The target is azurin from Gammaproteobacteria: MKIKLWLASTALAFSFNAFAGTCSFDIAVMDALKFSKPSITISKSKCDKVTINLMHIGKLPKTTMGHNWVLTKSTDVEAAALAGQMAGVASNFVLMGDKRIIASTKIIGGGESTSITFDTKMLMTGGGYTYFCSFPGHHYIMKGMFIVNP

The starting binder is a nanobody, numbered sequentially along its chain: AVQLQASGGGFVQPGGSLRLSCAASGFTFSKSVMGWFRQAPGKEREFVSAISRDGVFTYYADSVKGRFTISRDNSKNTVYLQMNSLRAEDTATYYCARDSGSEEFRLTNPADYAVWGQGTQVTVSS

Backbone model:
């Protein structure tokens, strides 16, 4: 006679830690109006956070060749850049509380580095996003595509 | 424990070459900017070179640009300094250092580096 045991185990599922995590990108800026890359591509399924590590490999000070990394929807670039210009250097040329800004770094000059980590939850796969420098006048040239894949 | 161990120093004649190595342990090496600094007797520690986390971007003091090359191998947790065309003024103790992990830091400022290796002596003399 065999009785089939009903096993009521509370499975504490140690779910596999998802490998989705922080995706990091090293980006250079320099004594010119350019980023080291024309685009950054992420996979939303792999990257729940993004870190941008910005390094100024030029020699000029931030007062004359300052750069930051500012992310917006592509349609918001000009409006965000102009609002940042009006906000001035004390705010790193980014308007405090500007809802168009997805992420931004401080302004850096030659021999400086800065970083930002931001959540990707609000980004849409296939959405149009642009990163740019908001130092006055730089956004016309100094920009790149931020591409969000599944 | 976080450790950096610099090696490869020695005596060399002017115009000679040396390659320094700095082995790292106890932290995620690939997530750190690495730097080389040097200190001659009676002088402050001065910046030599820095390298980005992925190894693609480098920064040099003007006094060494074109003669020294920084590189890294993230699979070996090691940063290197290839020193060519050595001069008497390159004589110093050479230190490797890891960034502080701050969101913002100055590549050339030793105060913005958190972990320092033991030095290795480089002596350039005829």
């Amino acid at each position: 006679m065999k009785i089939k045991l009903w096993l009521a185990s509370t499975a504490l599922a140690f779910s596999f830690n998802a490998f989705a995590g922080t995706c990091s990108f090293d980006i250079a800026v320099m004594d010119a109006l350019k980023f080291s890359k024309p685009s950054i591509t992420i996979s939303k399924s792999k990257c729940d956070k993004v870190t941008i590590n910005l390094m100024h490999i030029g020699k000029l000070p931030k007062t004359t060749m300052g750069h930051n990394w500012v992310l917006t929807k592509s349609t918001d670039v000009e409006a965000a850049a102009l609002a940042g210009q009006m906000a001035g250097v004390a705010s790193n040329f980014v308007l405090m509380g500007d809802k168009r800004i997805i992420a931004s770094t401080k302004i850096i000059g030659g021999g400086e580095s800065t970083s930002i980590t931001f959540d990707t939850k609000m980004l849409m796969t296939g959405g149009g996003y642009t990163y740019f420098c908001s130092f006055p006048g730089h956004h016309y040239i100094m920009k790149g595509m931020f591409i969000v894949n599944p | 424990a976080v450790q950096l161990q610099a090696s490869g120093g020695g005596f060399v004649q002017p115009g000679g070459s040396l390659r320094l190595s700095c082995a790292a342990s106890g932290f995620t090496f690939s997530k750190s900017v690495m730097g080389w600094f040097r200190q001659a007797p009676g002088k402050e520690r001065e910046f030599v070179s820095a390298i980005s986390r992925d190894g693609v971007f480098t920064y040099y003091a003007d006094s060494v640009k074109g003669r020294f090359t920084i590189s890294r191998d993230n699979s070996k947790n090691t940063v290197y300094l290839q020193m060519n065309s050595l001069r008497a003024e390159d004589t110093a103790t050479y230190y490797c250092a890891r960034d502080s992990g701050s969101e913002e830091f100055r590549l050339t400022n030793p105060a913005d580096y958190a972990v320092w290796g033991q030095g290795t002596q480089v002596t350039v003399s005829s």

All structures and binding effects here are predictions from computer-built interfaces, not measurements.

With the starting nanobody as the baseline, what does L107S in CDR3 do?

Result: The mutant ranks far lower. L107 rests against target M55 and G111, and its backbone hydrogen-bonds to that of G111. With serine, no reliable pose emerges. Serine has the same backbone groups, so the likely loss is leucine's nonpolar bulk.

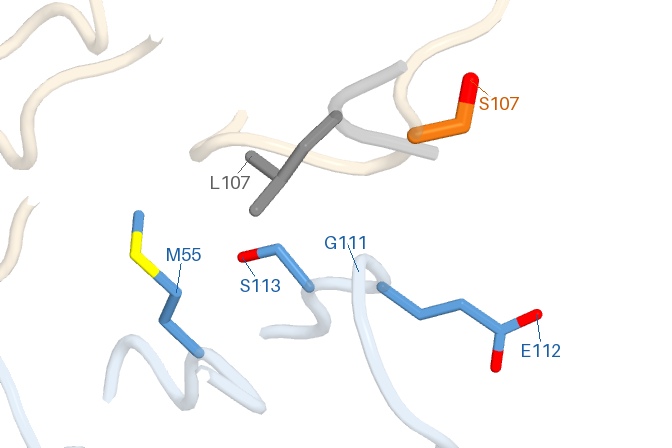
L107S is overlaid on the baseline pose, with the old side chain gray, the new one orange, and target residues including M55 and G111 blue. In every panel, a dashed line is a polar contact in that particular model; a bond that most other predictions lack is treated as absent in the text.

How does R53I in CDR2 compare with the baseline?

Result: It underperforms badly in silico. R53 lies against target N53 and makes a backbone hydrogen bond to target D26. The mutant's placement is uncertain, but a short, branched isoleucine may be a poor substitute for a long polar side chain beside these polar residues.

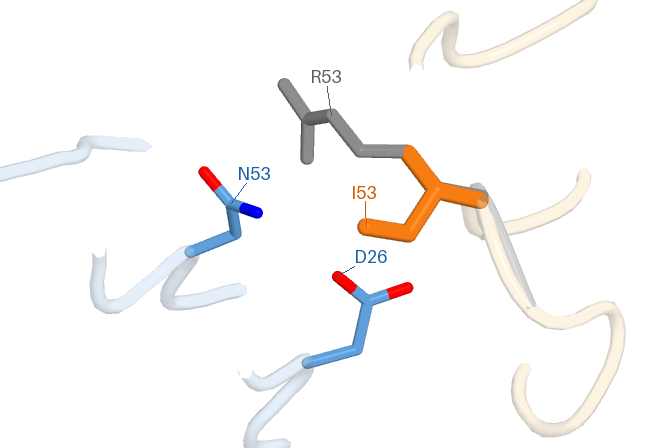
R53I is overlaid on the baseline pose beside target D26 and N53.

What happens with F57K/E103Q, which alters CDR2 and CDR3?

Result: The pair ranks much worse and has no dependable pose. F57 covers target D26, I27, A28 and S36, while E103 bonds to target S115 through its backbone. Glutamine could keep such bonds, which casts suspicion on trading the ring for a charged lysine, but the mutations are not separated.

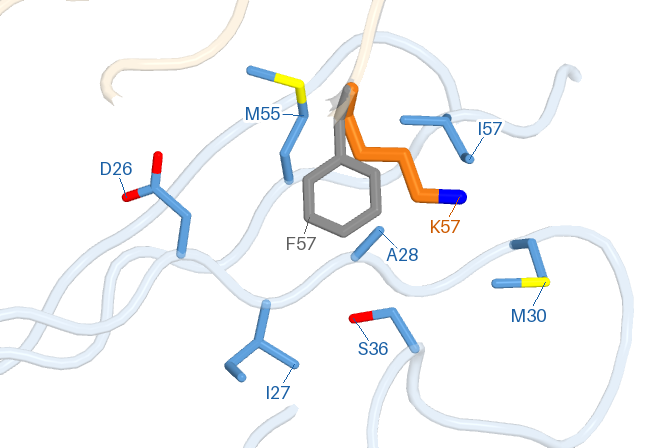
F57K is superimposed on the baseline pose near target D26, I27, A28 and S36.

Where does S52H/S102Y, enlarging a serine in each of CDR2 and CDR3, rank?

Result: It ranks far lower than the baseline. S52 touches target M55, whereas S102 has no consistent contact. Histidine might crowd the methionine, but the mutant cannot be placed with confidence, and either mutation could be responsible.

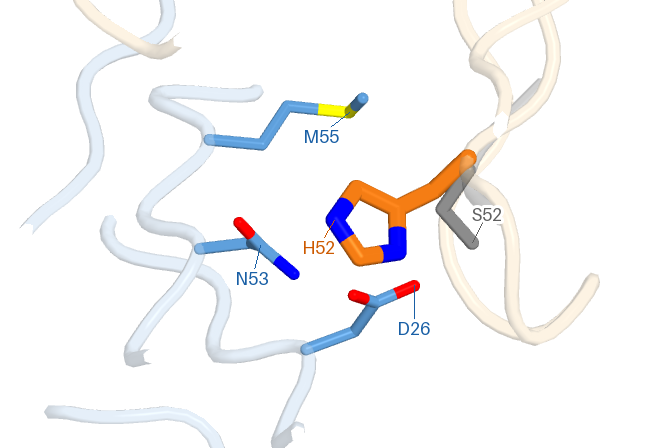
S52H is set on the baseline pose with target D26, N53 and M55.

How does Y59F/E104D, removing a CDR2 hydroxyl and shortening a CDR3 acid, fare?

Result: This mutant underperforms in silico. Y59 sits against target I57, K59 and G111, and E104 lies along target K106, forming a salt bridge. Aspartate keeps the charge with less reach, but without a trustworthy pose the fate of that bridge is unknown.

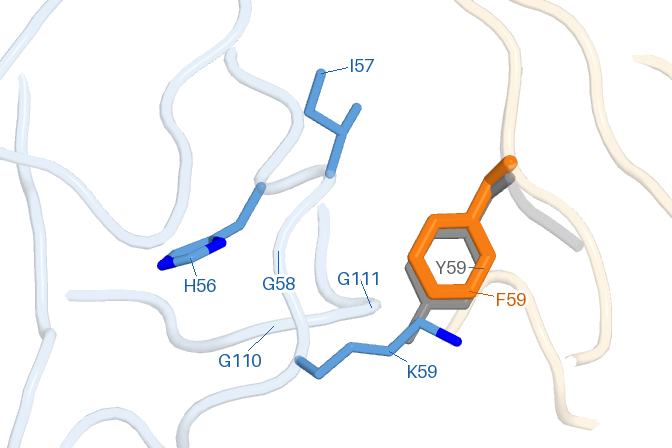
Y59F is shown with target I57, G58, K59 and G111.

What does Y59F do alone?

Result: It ranks far worse than the baseline, so the preceding loss does not require E104D. Phenylalanine retains the ring that meets target I57, K59 and G111, yet the pose becomes uncertain. The hydroxyl appears to matter, although the starting contacts do not show why.

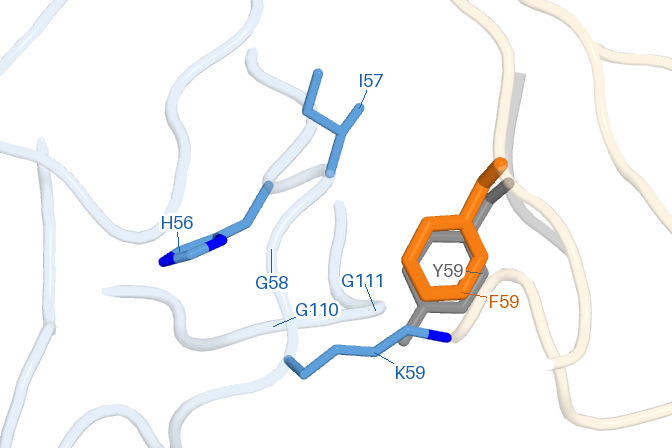
Y59F appears beside target H56 through K59, G110 and G111.

What follows from F105S in CDR3?

Result: The mutant ranks lower. F105 leans on target S113, and their backbones share a hydrogen bond. Serine preserves the bond but gives up the packing, and binder E103 loses a backbone hydrogen bond to target S115. A larger nonpolar residue may help seat this stretch along the target strand.

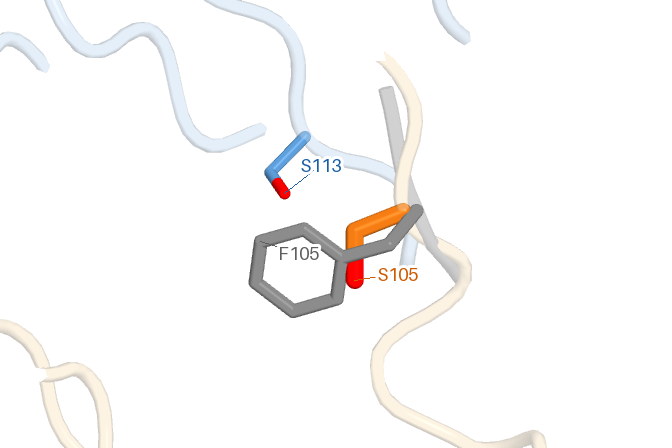
F105S is shown next to target S113.

How does F105Y fare at the same site?

Result: Tyrosine underperforms by a wide margin in silico, leaving no well-defined pose. It adds only a hydroxyl to the ring that meets target S113. That group may be hard to accommodate, but the contacts offer no clear explanation.

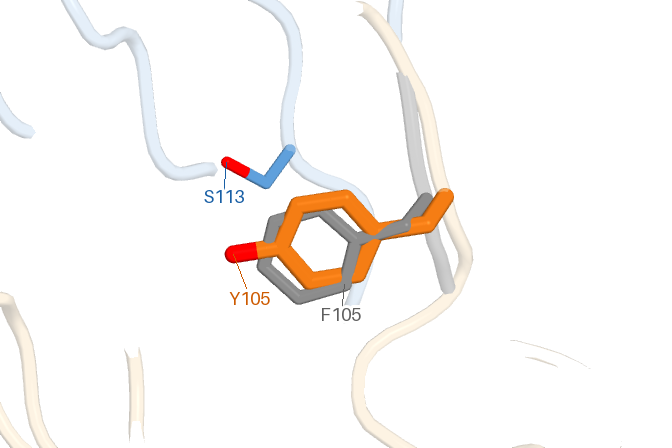
F105Y is shown next to target S113.

What is the effect of F57Y in CDR2?

Result: The mutant ranks far higher and becomes the baseline. The ring still covers target D26, I27, A28 and S36, and now also hydrogen-bonds to S36. Gaining a polar anchor without sacrificing packing plausibly explains the improvement, which comes even though binder E103 loses a backbone hydrogen bond to target S115.

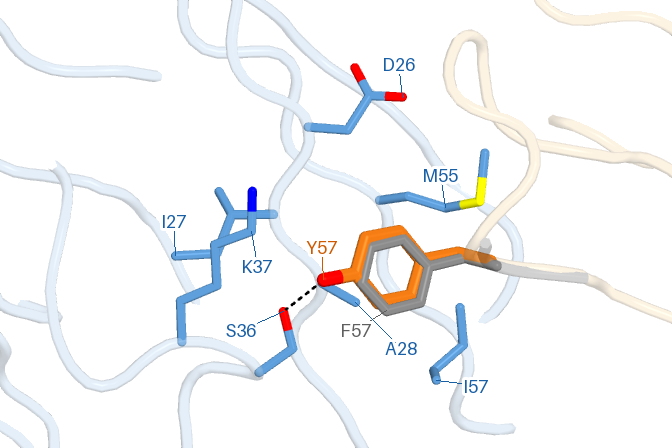
F57Y is shown among target D26, I27, A28 and S36.

With F57Y carried forward, how does Y59R compare?

Result: It ranks much lower. In this baseline, Y59 contacts target I57, K59 and G111 and also hydrogen-bonds to the backbone of target G58. Arginine yields no reliable pose, perhaps because it removes the ring and brings positive charge near target K59.

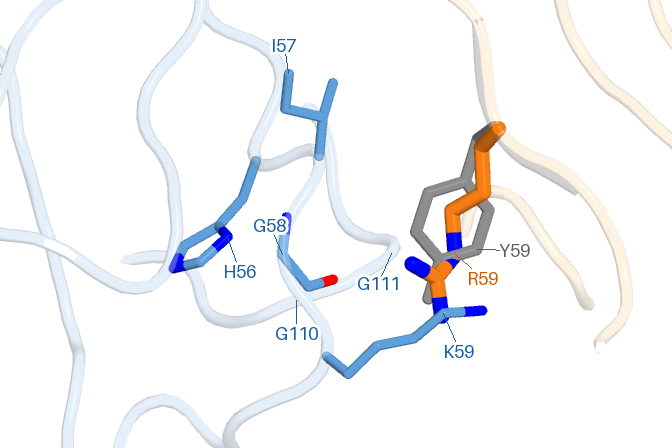
Y59R is overlaid on the baseline pose near target I57, G58, K59 and G111.

What does the CDR3 pair F105A/L107Y do?

Result: It underperforms heavily in silico. A105 keeps the backbone pairing with target S113 and adds another hydrogen bond there, but loses the packing. Y107 retains leucine's contacts with target M55 and G111, reaches target E112, and bonds to the backbone of target H56. Meanwhile, binder V33 and S52 both lose contact with M55. The larger ring may disturb the fit around that methionine, although neither mutation is tested alone. New hydrogen bonds evidently do not guarantee a better rank.

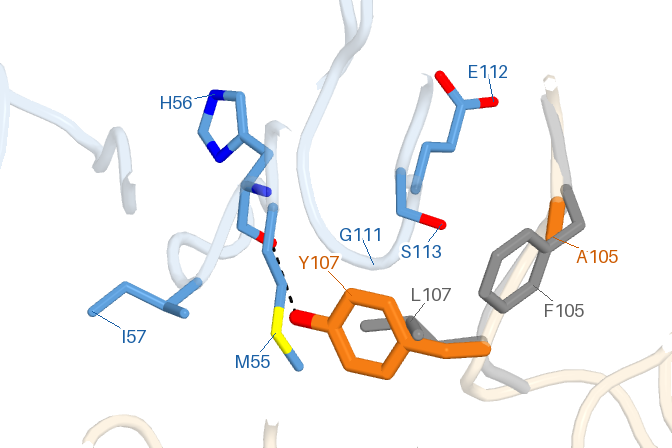
F105A/L107Y is shown with target M55, H56, G111, E112 and S113.

Where does R53Y/Y59W, both in CDR2, rank?

Result: The pair ranks far worse, and its placement is unresolved. Tyrosine replaces the flexible arginine beside target N53, while tryptophan puts a larger ring by target I57 and K59 and lacks the hydroxyl for bonding to target G58. Either could spoil the fit.

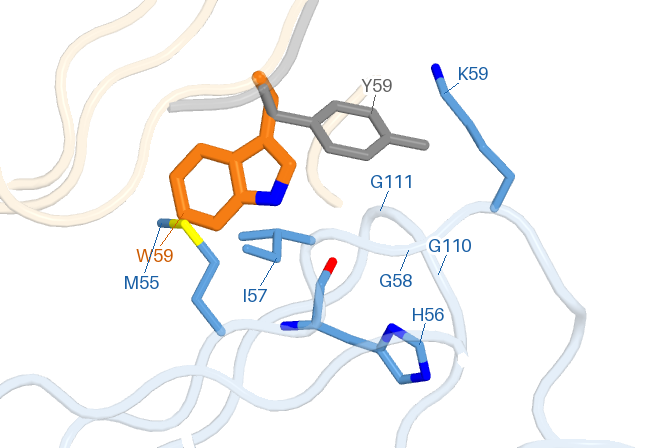
Y59W is superimposed on the baseline pose near target I57, G58, K59 and G111.

How does R53I fare now that the binder carries Y57?

Result: Again it ranks far lower, without a dependable pose. The tyrosine nearby does not appear to make up for replacing the arginine that meets target D26 and N53.

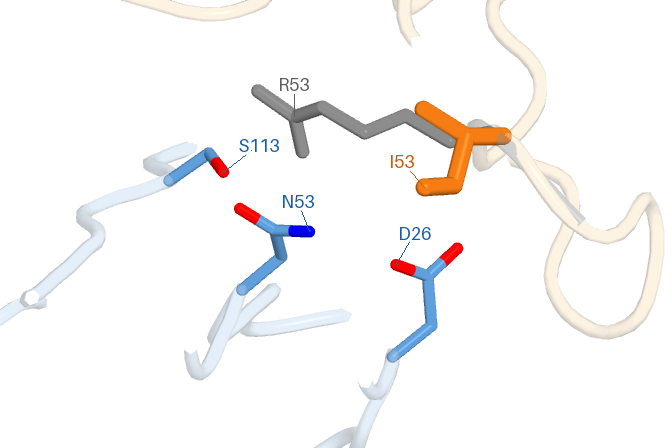
R53I is set on the baseline pose with target D26, N53 and S113.

What happens with Y59S?

Result: Serine strongly underperforms in silico, and the mutant cannot be confidently placed. It has a hydroxyl, but is probably too short to reach the backbone of target G58 or to cover target I57, K59 and G111.

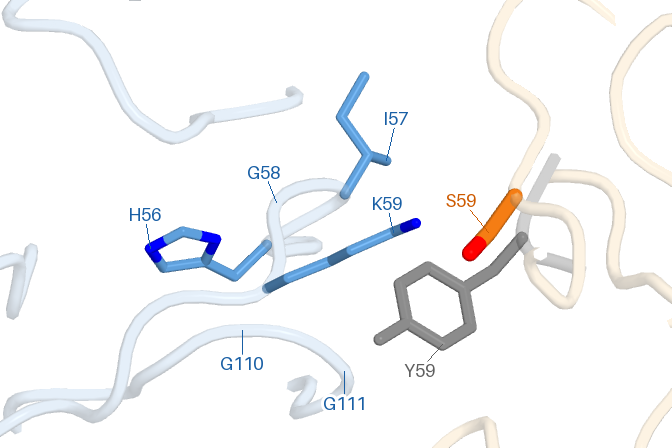
Y59S is shown with target I57, G58, K59 and G111.

How does the charge reversal R53E compare with the baseline?

Result: It ranks much worse, with an uncertain pose. Binder D54 already lies close to target D26, so another acid could add repulsion. Charge is unlikely to be the whole explanation, since neutral isoleucine also fares poorly. Arginine's fit against target N53 may matter too.

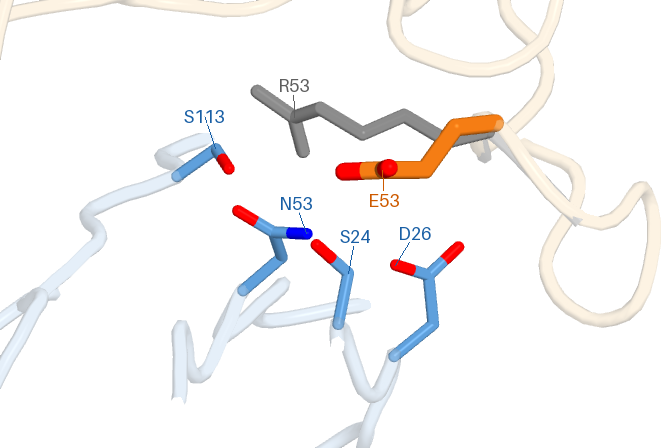
R53E is overlaid on the baseline pose beside target S24, D26, N53 and S113.

What is the effect of E104Y/F105I in CDR3?

Result: The mutant outperforms the baseline in silico and replaces it. E104's salt bridge to target K106 gives way to a tyrosine that lies across target K106, I108 and E112 and hydrogen-bonds to E112. I105 keeps the backbone bond to target S113 without phenylalanine's packing, and binder L107 gains contact with E112. Broader packing may more than repay the lost salt bridge, while isoleucine's preference for extended backbones may suit pairing with a strand. The credit belongs to the two mutations together.

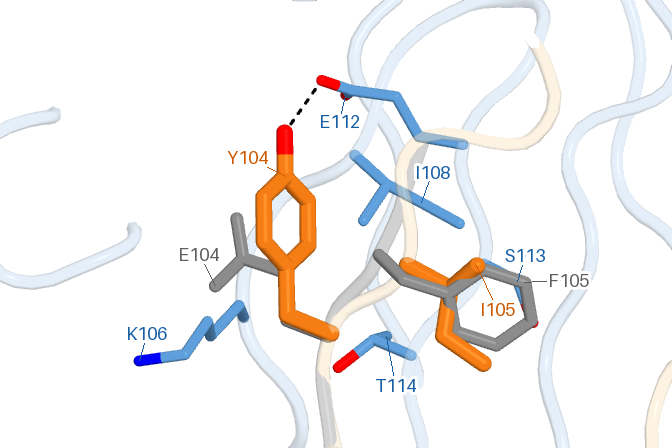
E104Y/F105I is shown with target K106, I108, E112, S113 and T114.

With F57Y/E104Y/F105I as the baseline, what does Y104F do?

Result: It ranks about level, and the baseline keeps Y104. Phenylalanine still covers target K106, I108 and E112 but cannot hydrogen-bond to E112. That bond therefore seems dispensable, and whatever this position contributes probably comes from the ring.

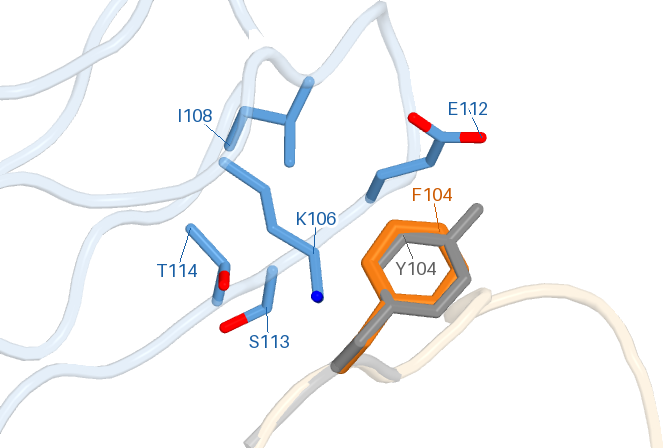
Y104F appears beside target K106, I108 and E112.

How does Y59Q in CDR2 fare?

Result: This mutant ranks far lower. Glutamine touches target G111 and hydrogen-bonds to the backbone of target G58, a bond Y59 does not show in this baseline. Binder L107 also gains contact with target S113. However, the packing against target I57 and K59 disappears, suggesting that a polar contact cannot stand in for the ring.

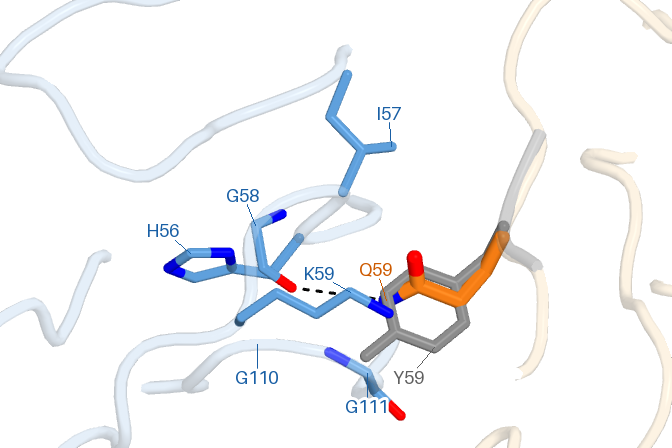
Y59Q is shown with target I57, G58, K59 and G111.

The best design overall is F57Y/E104Y/F105I, which ranks far higher than the start and has a confidently predicted interface: AVQLQASGGGFVQPGGSLRLSCAASGFTFSKSVMGWFRQAPGKEREFVSAISRDGVYTYYADSVKGRFTISRDNSKNTVYLQMNSLRAEDTATYYCARDSGSEYIRLTNPADYAVWGQGTQVTVSS

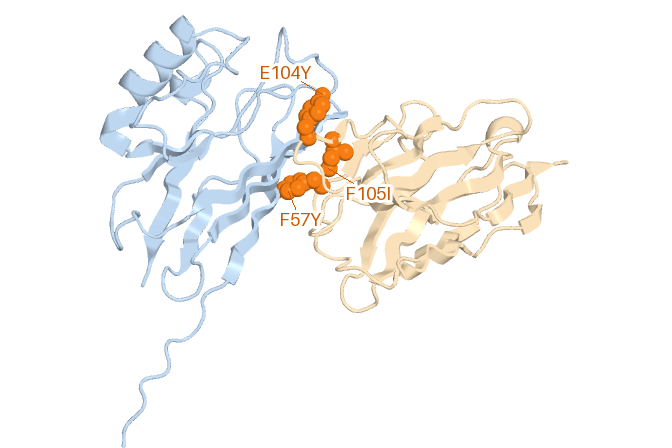
The whole final complex is shown with azurin pale blue, the binder pale orange, and the side chains of F57Y/E104Y/F105I as orange spheres.

Against this face of azurin, the predictions favor tyrosines at binder positions 57 and 59. Y57 covers target D26 through A28 and bonds to target S36, giving the clearest gain from a single mutation. Y59, against target I57, K59 and G111, seems to need both ring and hydroxyl, since phenylalanine, arginine, serine and glutamine all rank far lower. Arginine is preferred to isoleucine or glutamate at binder position 53. The framework adds a backbone bond from Y60 and a salt bridge from D62, both to target K59, though neither is tested by mutation.

In CDR3, the predictions favor a backbone that pairs with target S115, S113 and G111 through binder positions 103, 105 and 107. An aromatic ring at 104, with or without a hydroxyl, does well alongside isoleucine at 105, whereas serine or tyrosine at 105 ranks worse than phenylalanine. Leucine suits 107, where it joins binder V33 and S52 around target M55. Shrinking it to serine is disfavored, and enlarging 52 or 107 looks risky, though that evidence comes only from double mutants. Overall, the predictions favor adding hydrogen bonds where existing packing survives, and disfavor gaining them at its expense.